Mutating a minibinder against a betaproteobacterial DNA polymerase

The target was a protein annotated as a DNA-directed DNA polymerase from Betaproteobacteria, and the sequence used may be just one domain of it. Its binding site spanned several helices, a short stretch of strand and the connecting loops.

Target sequence: MTQVVFFTGVVDRLGFVQRLLRKKYREGARVAVYGPAAVLSRLDNQLWTADPLEFLPHIRVRETTAPAPWLCEHTPIWLLDQPRPELGCDTAVNLGWDDVPALLGHTRLAEVIGLGDEERRAGRQRWRAYEAQGCTLQHLPQNA

The starting design was a 64-residue minibinder: GLTPEEHAQYHRRFMWAYGVLRFLRSGELVFPDLIAAPREEAEIVRALRRRLVAAGDEEVARLP

The two are predicted to dock like this:
């Protein structure tokens, strides 16, 4: 059953996700990031930092066609608008996507909830859905 | 100088980016979103290569 962590009160969600992804990358994890298209576009640009030593290898998938096998094997971070189990991502990060069944297709799920009312409301709805599915739930309020 | 961990991480980043750019140029890989990323990707890859070669990475040094 999916292990879910809610990071709440996050002032800068994209900065938080970048730090989380950097940690996961150093650990050798494979990560799927979900969210609204505009949010994923901003994250995509930000992950291509001007610092050549700190950028994070990643691909944003917008097409229905499966990525080439070489890309699937060698890319650790995927920005997704639909589930792609062929990518073998054991960890998911959610920036506001509503597809609970797809999110629960992963072993570990990080919910990153900002300060906006809609984010918090949608997050509470997903929390209740995970609870109803018997997921392990942890809540980590952020003090920044 | 790079620590062994830093070298491994920079080598991993470079090999991924080098492979992506090589396959895009050859037409063996088409991925529109990667192509639309900032024009600086090629410069980032070149900067990584310079750093790794300066640190003595023979595998990277031998790539075309």
């Amino acid at each position: 059953m999916t292990q879910v962590v809610f990071f709440t009160g996050v002032v800068d969600r994209l900065g938080f996700v970048q730090r989380l992804l950097r940690k996961k990358y150093r650990e050798g994890a494979r990560v799927a990031v979900y969210g609204p298209a505009a949010v994923l576009s901003r994250l995509d640009n930000q992950l291509w930092t001007a610092d050549p030593l700190e950028f994070l290898p990643h691909i944003r998938v917008r097409e229905t066609t499966a990525p080439a096998p070489w890309l699937c094997e060698h890319t650790p971070i995927w920005l997704l608008d639909q589930p792609r189990p062929e990518l073998g991502c054991d960890t998911a990060v959610n920036l506001g996507w509503d597809d609970v069944p797809a999110l629960l297709g992963h072993t570990r799920l990080a919910e990153v909830i900002g300060l906006g009312d809609e984010e918090r409301r949608a997050g509470r709805q997903r929390w209740r859905a995970y609870e109803a599915q018997g997921c392990t739930l942890q809540h980590l309020p952020q003090n920044a | 100088g790079l620590t062994p961990e830093e070298h491994a991480q920079y080598h991993r980043r470079f090999m991924w980016a080098y492979g992506v750019l090589r396959f895009l140029r050859s037409g063996e890989l088409v991925f529109p979103d990667l192509i639309a990323a900032p024009r600086e990707e090629a410069e980032i890859v070149r900067a990584l290569r310079r750093r790794l070669v300066a640190a003595g990475d023979e595998e990277v040094a031998r790539l075309p």

Every structure described here was predicted, and every binding outcome was inferred from those structures rather than measured.

At the start, the binder's first helix placed Arg12 and Arg13 against target Tyr25, and Trp16 among target Trp48, Phe55, Pro57, His58 and His74. A loop and the second helix reached target Ile59, Arg62 and Leu71, while the third helix lay along target Trp48, Pro52, Leu53 and Phe55. Each trial mutated the current lead, meaning the best binder design so far, and was judged against it.

Trial 1 made E40R, which was predicted to boost binding. Glu40, on the binder's third helix, had no steady target contact. Arg40 hydrogen-bonded to the backbone of target Trp48, Thr49 and Ala50 and lay against Trp48, Thr49 and Pro52. Backbone carbonyls are often exposed where a helix ends, so this spot plausibly suited arginine, which can donate hydrogen bonds where glutamate cannot. The variant became the current lead.

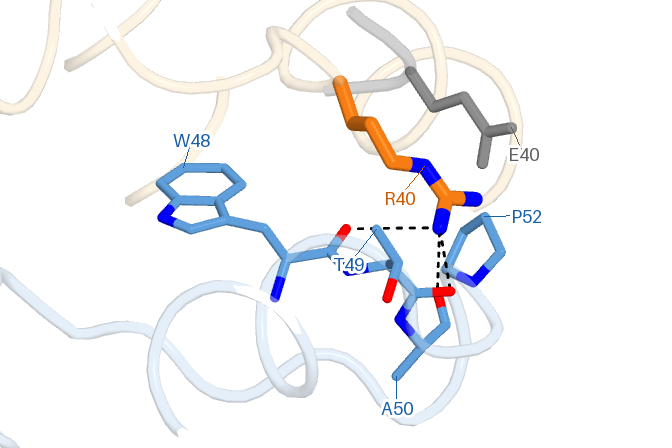
E40R beside target Trp48, Thr49, Ala50 and Pro52, with the old side chain gray, the new one orange and target residues blue. Each close-up shows one of several predicted models, with close polar atoms joined by dashes; the discussion ignores those that don't recur across predictions.

Trial 2 combined Y10V+R40K, and predicted binding was weaker. On the binder's first helix, Val10 lost the tyrosine's contact with target Leu53. Binder Lys40 hydrogen-bonded to target Asn45 but gave up the arginine's backbone bonds and packing. Positive charge alone may not have been enough there, although either mutation could have caused the decline.

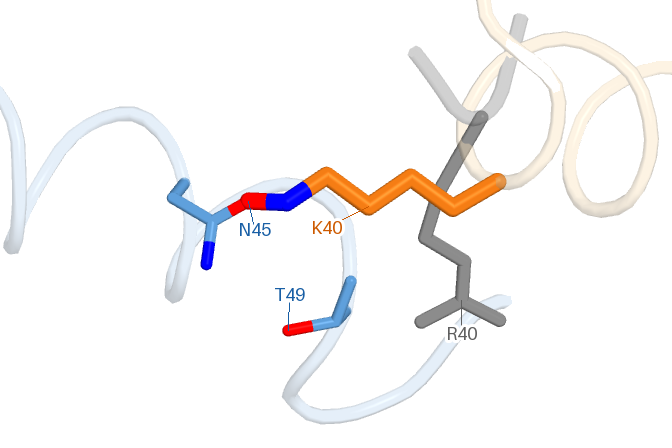
R40K near target Asn45 and Thr49, with the old binder overlaid on the new pose.

In trial 3, W16I+L29F was expected to be a far weaker binder. The variant could not be placed reliably on the target, so its contacts were unknown. In the current lead, binder Trp16 nestled in a largely aromatic pocket and hydrogen-bonded to target Thr75, while binder Leu29 touched target Leu71 from a loop. Isoleucine has neither tryptophan's broad ring nor its hydrogen-bond donor, a likely explanation that this pair could not isolate.

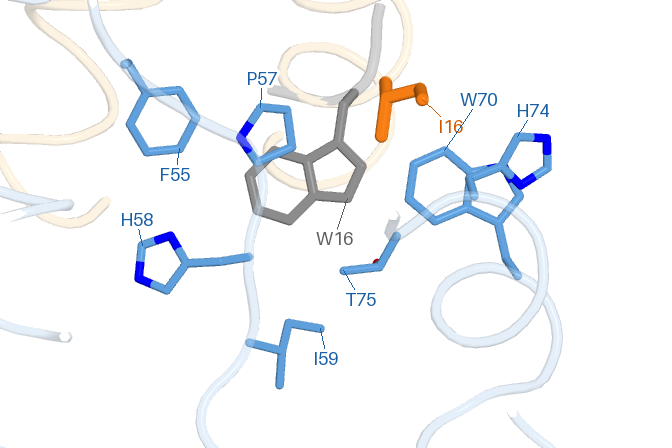
W16I overlaid on the earlier pose, among target Phe55, Pro57, His58, Trp70, His74 and Thr75.

Trial 4 introduced G19V+I44V, and predicted affinity was much lower, again without a trustworthy model of the complex. Binder Gly19, in the first helix, had only grazed target Trp70, while binder Ile44, in the third, had rested on target Trp48, Pro52 and Phe55. Valine may have crowded the first spot, underfilled the second, or both.

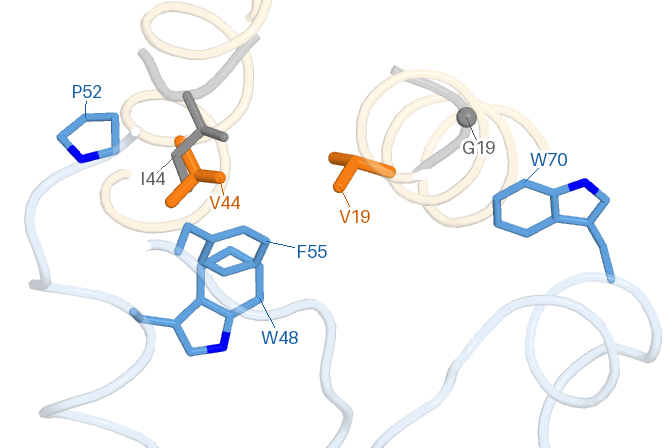
G19V+I44V overlaid on the earlier pose, with target Trp48, Pro52, Phe55 and Trp70.

F23R+A37R, in trial 5, was far superior by the score. On the binder's first helix, Arg23 kept the phenylalanine's contact with target Trp70. In a binder loop, Ala37 had no steady partner, whereas Arg37 formed a salt bridge with target Asp44 and leaned on target Trp48. Binder Val20 and Leu34 also gained contacts with target Trp70 and Leu71, respectively. Arginine can both pair with an acid and lie against an aromatic ring, which may explain the gain, though neither mutation was tested alone. Both were carried forward.

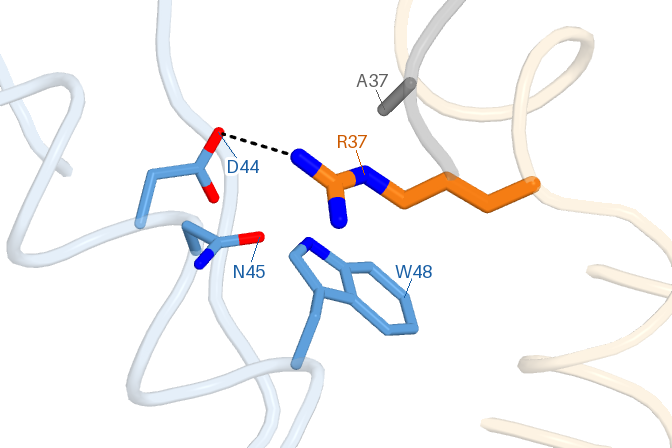
A37R near target Asp44, Asn45 and Trp48, with the old binder overlaid on the new pose.

Trial 6 made F31D and left predicted binding about the same. The binder's loop residue Phe31 had rested on target Ile59 and Leu71, which Asp31 scarcely reached. The ring's packing apparently contributed little on balance, and the current lead was kept.

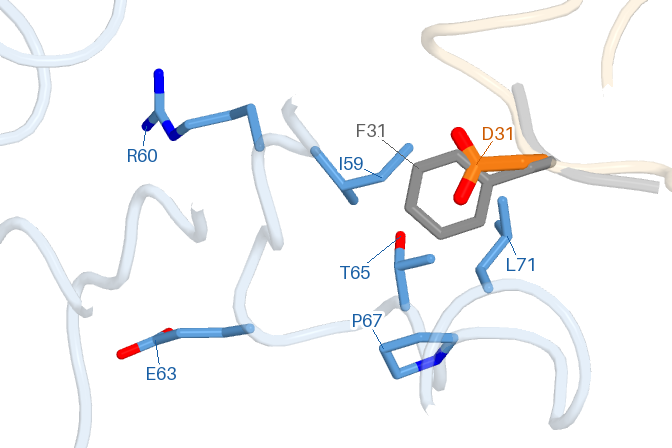
F31D with target Ile59, Arg60, Glu63, Pro67 and Leu71.

Trial 7 paired R23V+R51Q, which was predicted to diminish binding sharply. Binder Val23 touched target Leu71 instead of Trp70, and Gln51, on the binder's third helix, kept little of the arginine's contact with target Leu53. Binder Trp16 also lost its packing against target Ile59 and Trp70. The long arginine side chains may have supplied reach that their replacements lacked.

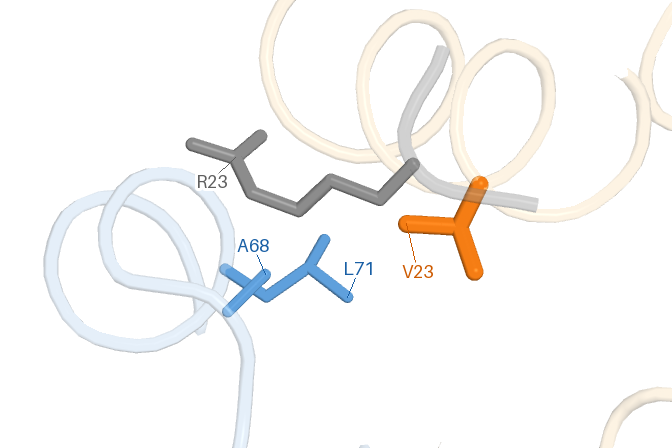
R23V near target Ala68 and Leu71, with the old binder overlaid on the new pose.

With H11K in trial 8, predicted affinity was essentially unchanged. Neither histidine nor lysine at this first-helix position made steady contact with the target, which fitted the neutral result. The mutation was not retained.

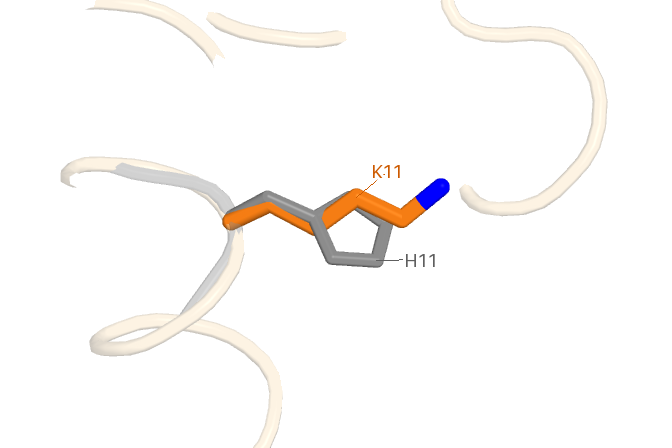
H11K, with no target residue close enough to be drawn.

Trial 9, Q9S+L29W, was inferior by the score. Binder Gln9, in the first helix, had lain against target Tyr25 and Arg26, but Ser9 only brushed Tyr25. Binder Trp29 extended the leucine's contact with target Leu71 to Ala68 and Trp70. Meanwhile, binder Arg12 and Arg13 lost hydrogen bonds to target Tyr25. Loosening at that end may have outweighed the broader loop contact, or the bulky tryptophan may itself have been a poor fit.

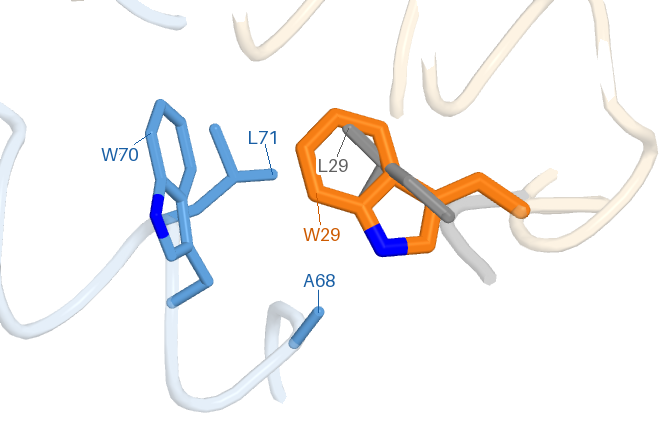
L29W beside target Ala68, Trp70 and Leu71.

Trial 10 tested E5W+P32N, and predicted binding was weaker. On the binder's first helix, Trp5 settled against target Arg26, which Glu5 had hardly touched. On its second helix, Asn32 lost the proline's contact with target Glu63, and neighboring Phe31 came away from target Ile59 and Leu71. Proline restricts the backbone, so replacing it may have unsettled this segment.

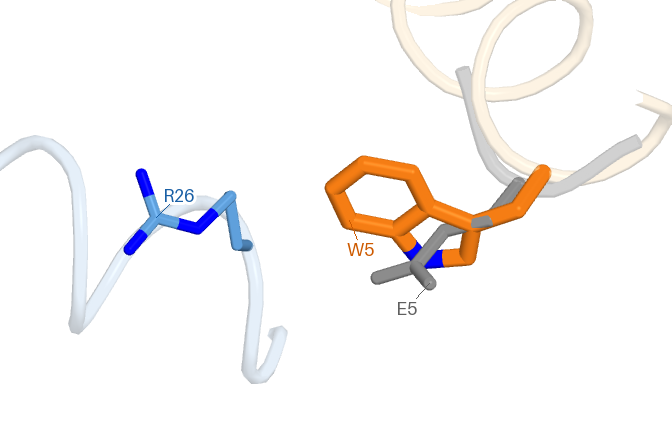
E5W beside target Arg26.

In trial 11, L34F was expected to be a weaker binder. Leu34, on the binder's second helix, had touched target Trp48, Ile59 and Leu71. Phe34 kept Ile59 and Leu71 but lost Trp48, and binder Phe31 lost its own packing. The larger, flatter side chain probably fitted this hydrophobic space less well than leucine.

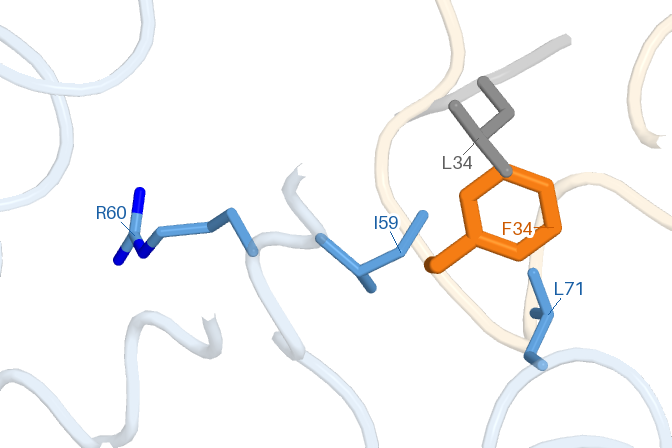
L34F near target Ile59, Arg60 and Leu71, with the old binder overlaid on the new pose.

Trial 12 made R37E+L48I, and predicted affinity was lower. Binder Glu37 lost both the salt bridge to target Asp44 and the contact with target Trp48, as might be expected of an acid placed near another acid. On the binder's third helix, Ile48 only skimmed target Pro52 and Leu53, whereas Leu48 had packed against Leu53. Either loss could have mattered.

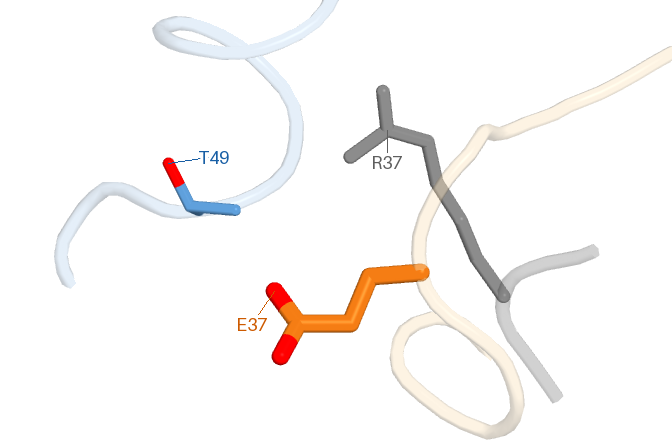
R37E near target Thr49, with the old binder overlaid on the new pose.

R13I+A47L, in trial 13, was predicted to diminish binding. Binder Ile13 lay against target Tyr25, Phe55 and Pro57 but could not reproduce the arginine's hydrogen bonds to the backbone of target Leu53 and Phe55. On the binder's third helix, Leu47 touched target Pro52 just as alanine had. The missing hydrogen bonds were a plausible cause, although the added bulk at position 47 was not tested separately.

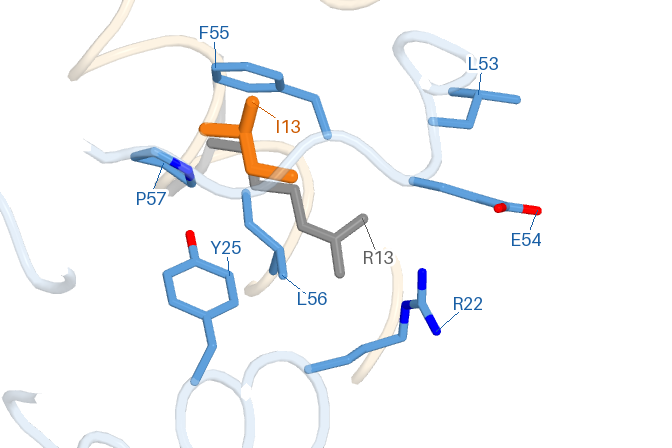
R13I among target Arg22, Tyr25, Leu53, Phe55 and Pro57.

Trial 14 introduced F31E+E41I, which was expected to be a stronger binder. Binder Glu31 kept the packing against target Ile59 and Leu71 and added a hydrogen bond to the backbone of target Ala68, perhaps because it reached farther than the aspartate of trial 6. On the binder's third helix, Ile41 replaced a charged side chain with a hydrophobic one against target Trp48. Binder Asp33 traded its salt bridge with target Arg62 for hydrogen bonds to target Trp48 and the Arg60 backbone. The credit could not be divided, and both mutations entered the current lead.

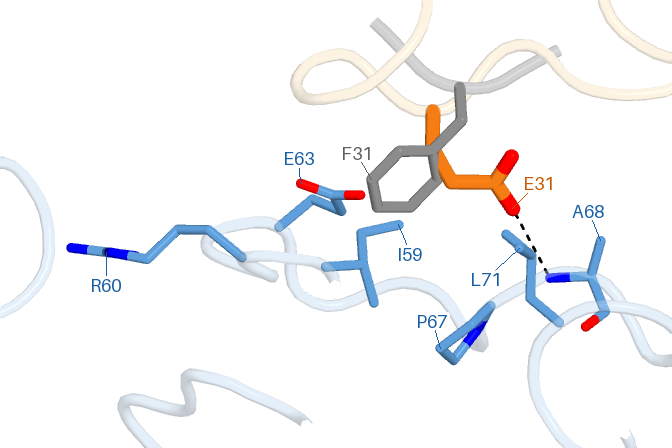
F31E with target Ile59, Glu63, Pro67, Ala68 and Leu71.

Trial 15, P32H, was about level by the score. In place of the proline's packing against target Glu63, binder His32 touched target Arg62 and hydrogen-bonded through its own backbone to Glu63. The exchange appeared to be an even one, and proline stayed.

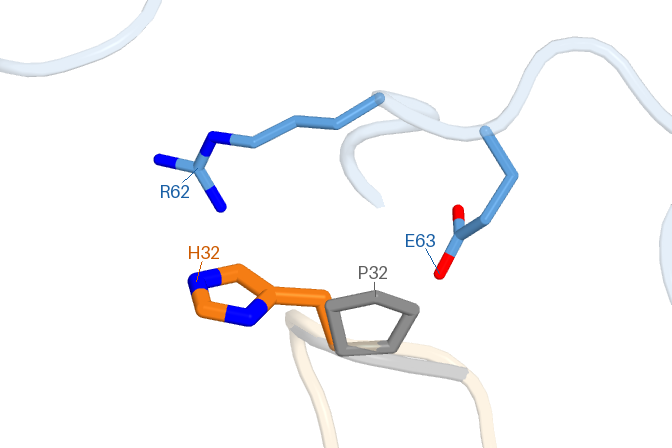
P32H beside target Arg62 and Glu63.

After R12I in trial 16, predicted binding was much the same. Binder Arg12 had packed against target Tyr25 and hydrogen-bonded to its backbone, while Ile12 made only glancing contact. Binder Arg13 also lost its bond to that tyrosine. The contacts did not explain why these losses were tolerated, and the current lead stood.

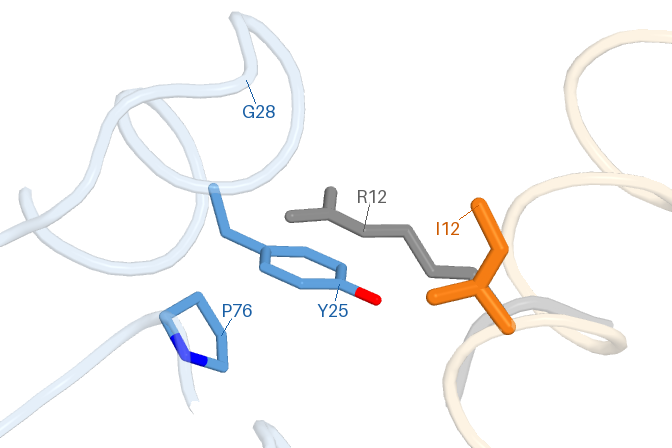
R12I with target Tyr25, Gly28 and Pro76.

Trial 17 made P32N alone, and it was inferior by the score. Binder Asn32 again lost contact with target Glu63, and binder Glu31 lost both its packing and its hydrogen bond to target Ala68. Since histidine had been tolerated, proline's rigidity could not be the whole explanation. More likely, asparagine failed to supply a replacement contact, which may also have contributed in trial 10.

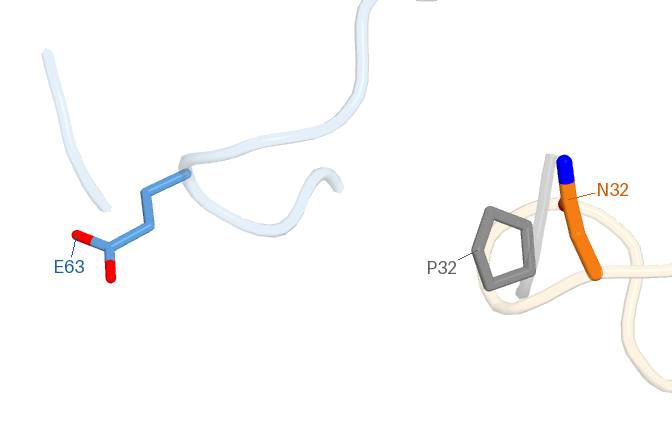
P32N beside target Glu63.

Trial 18 combined W16A+L48V, and predicted affinity was lower. Binder Ala16 reached only target Pro57, giving up the rest of the tryptophan's pocket and the hydrogen bond to target Thr75. Binder Val48, like the earlier isoleucine, hardly met target Pro52 and Leu53. Both smaller side chains probably left gaps, and neither was kept.

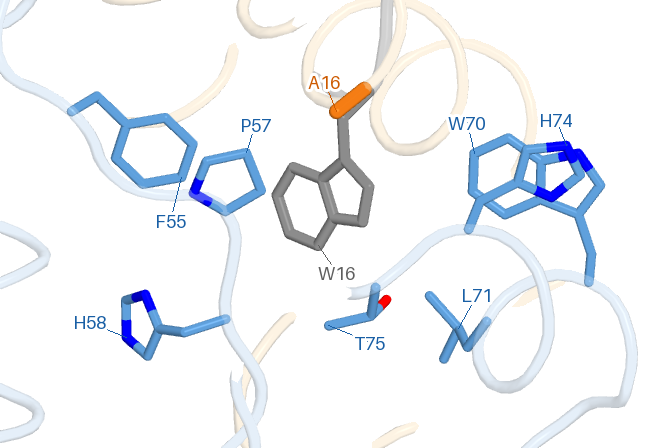
W16A among target Phe55, Pro57, His58, Trp70, His74 and Thr75.

The best design overall came from trial 14 and carried F23R+F31E+A37R+E40R+E41I. It was expected to be a far stronger binder than the start, and its interface was predicted with confidence.

Final sequence: GLTPEEHAQYHRRFMWAYGVLRRLRSGELVEPDLIARPRRIAEIVRALRRRLVAAGDEEVARLP

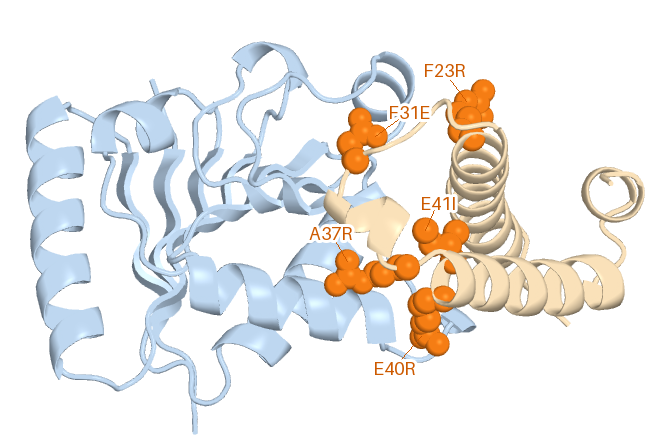
The final complex, with the target pale blue, the binder pale orange and the side chains that differ from the start as orange spheres.

Taken together, the predictions favored a hydrophobic center bordered by long polar side chains, although many positions were tested only in pairs. At the center, binder Trp16 filled the pocket around target Phe55, Pro57 and Trp70, while binder Leu34, Ile41 and Ile44 gathered around target Trp48 and binder Leu48 covered target Leu53. Around them, arginine was favored at binder positions 13 and 40 for hydrogen bonds to the target backbone, at 37 for pairing with target Asp44, and at 23 and 51 for reaching target Trp70 and Leu53. Glutamate suited binder position 31 when accompanied by Ile41, proline or histidine suited 32, and positions 11 and 12 tolerated the substitutions tried.

The predictions argued most directly against glutamate at binder position 40, asparagine at 32 and phenylalanine at 34. The paired trials also suggested avoiding a smaller residue at 16 or 44, added bulk at 19 or 29, an acid at 37, and side chains at 13 or 40 that give up arginine's hydrogen bonds to the target backbone.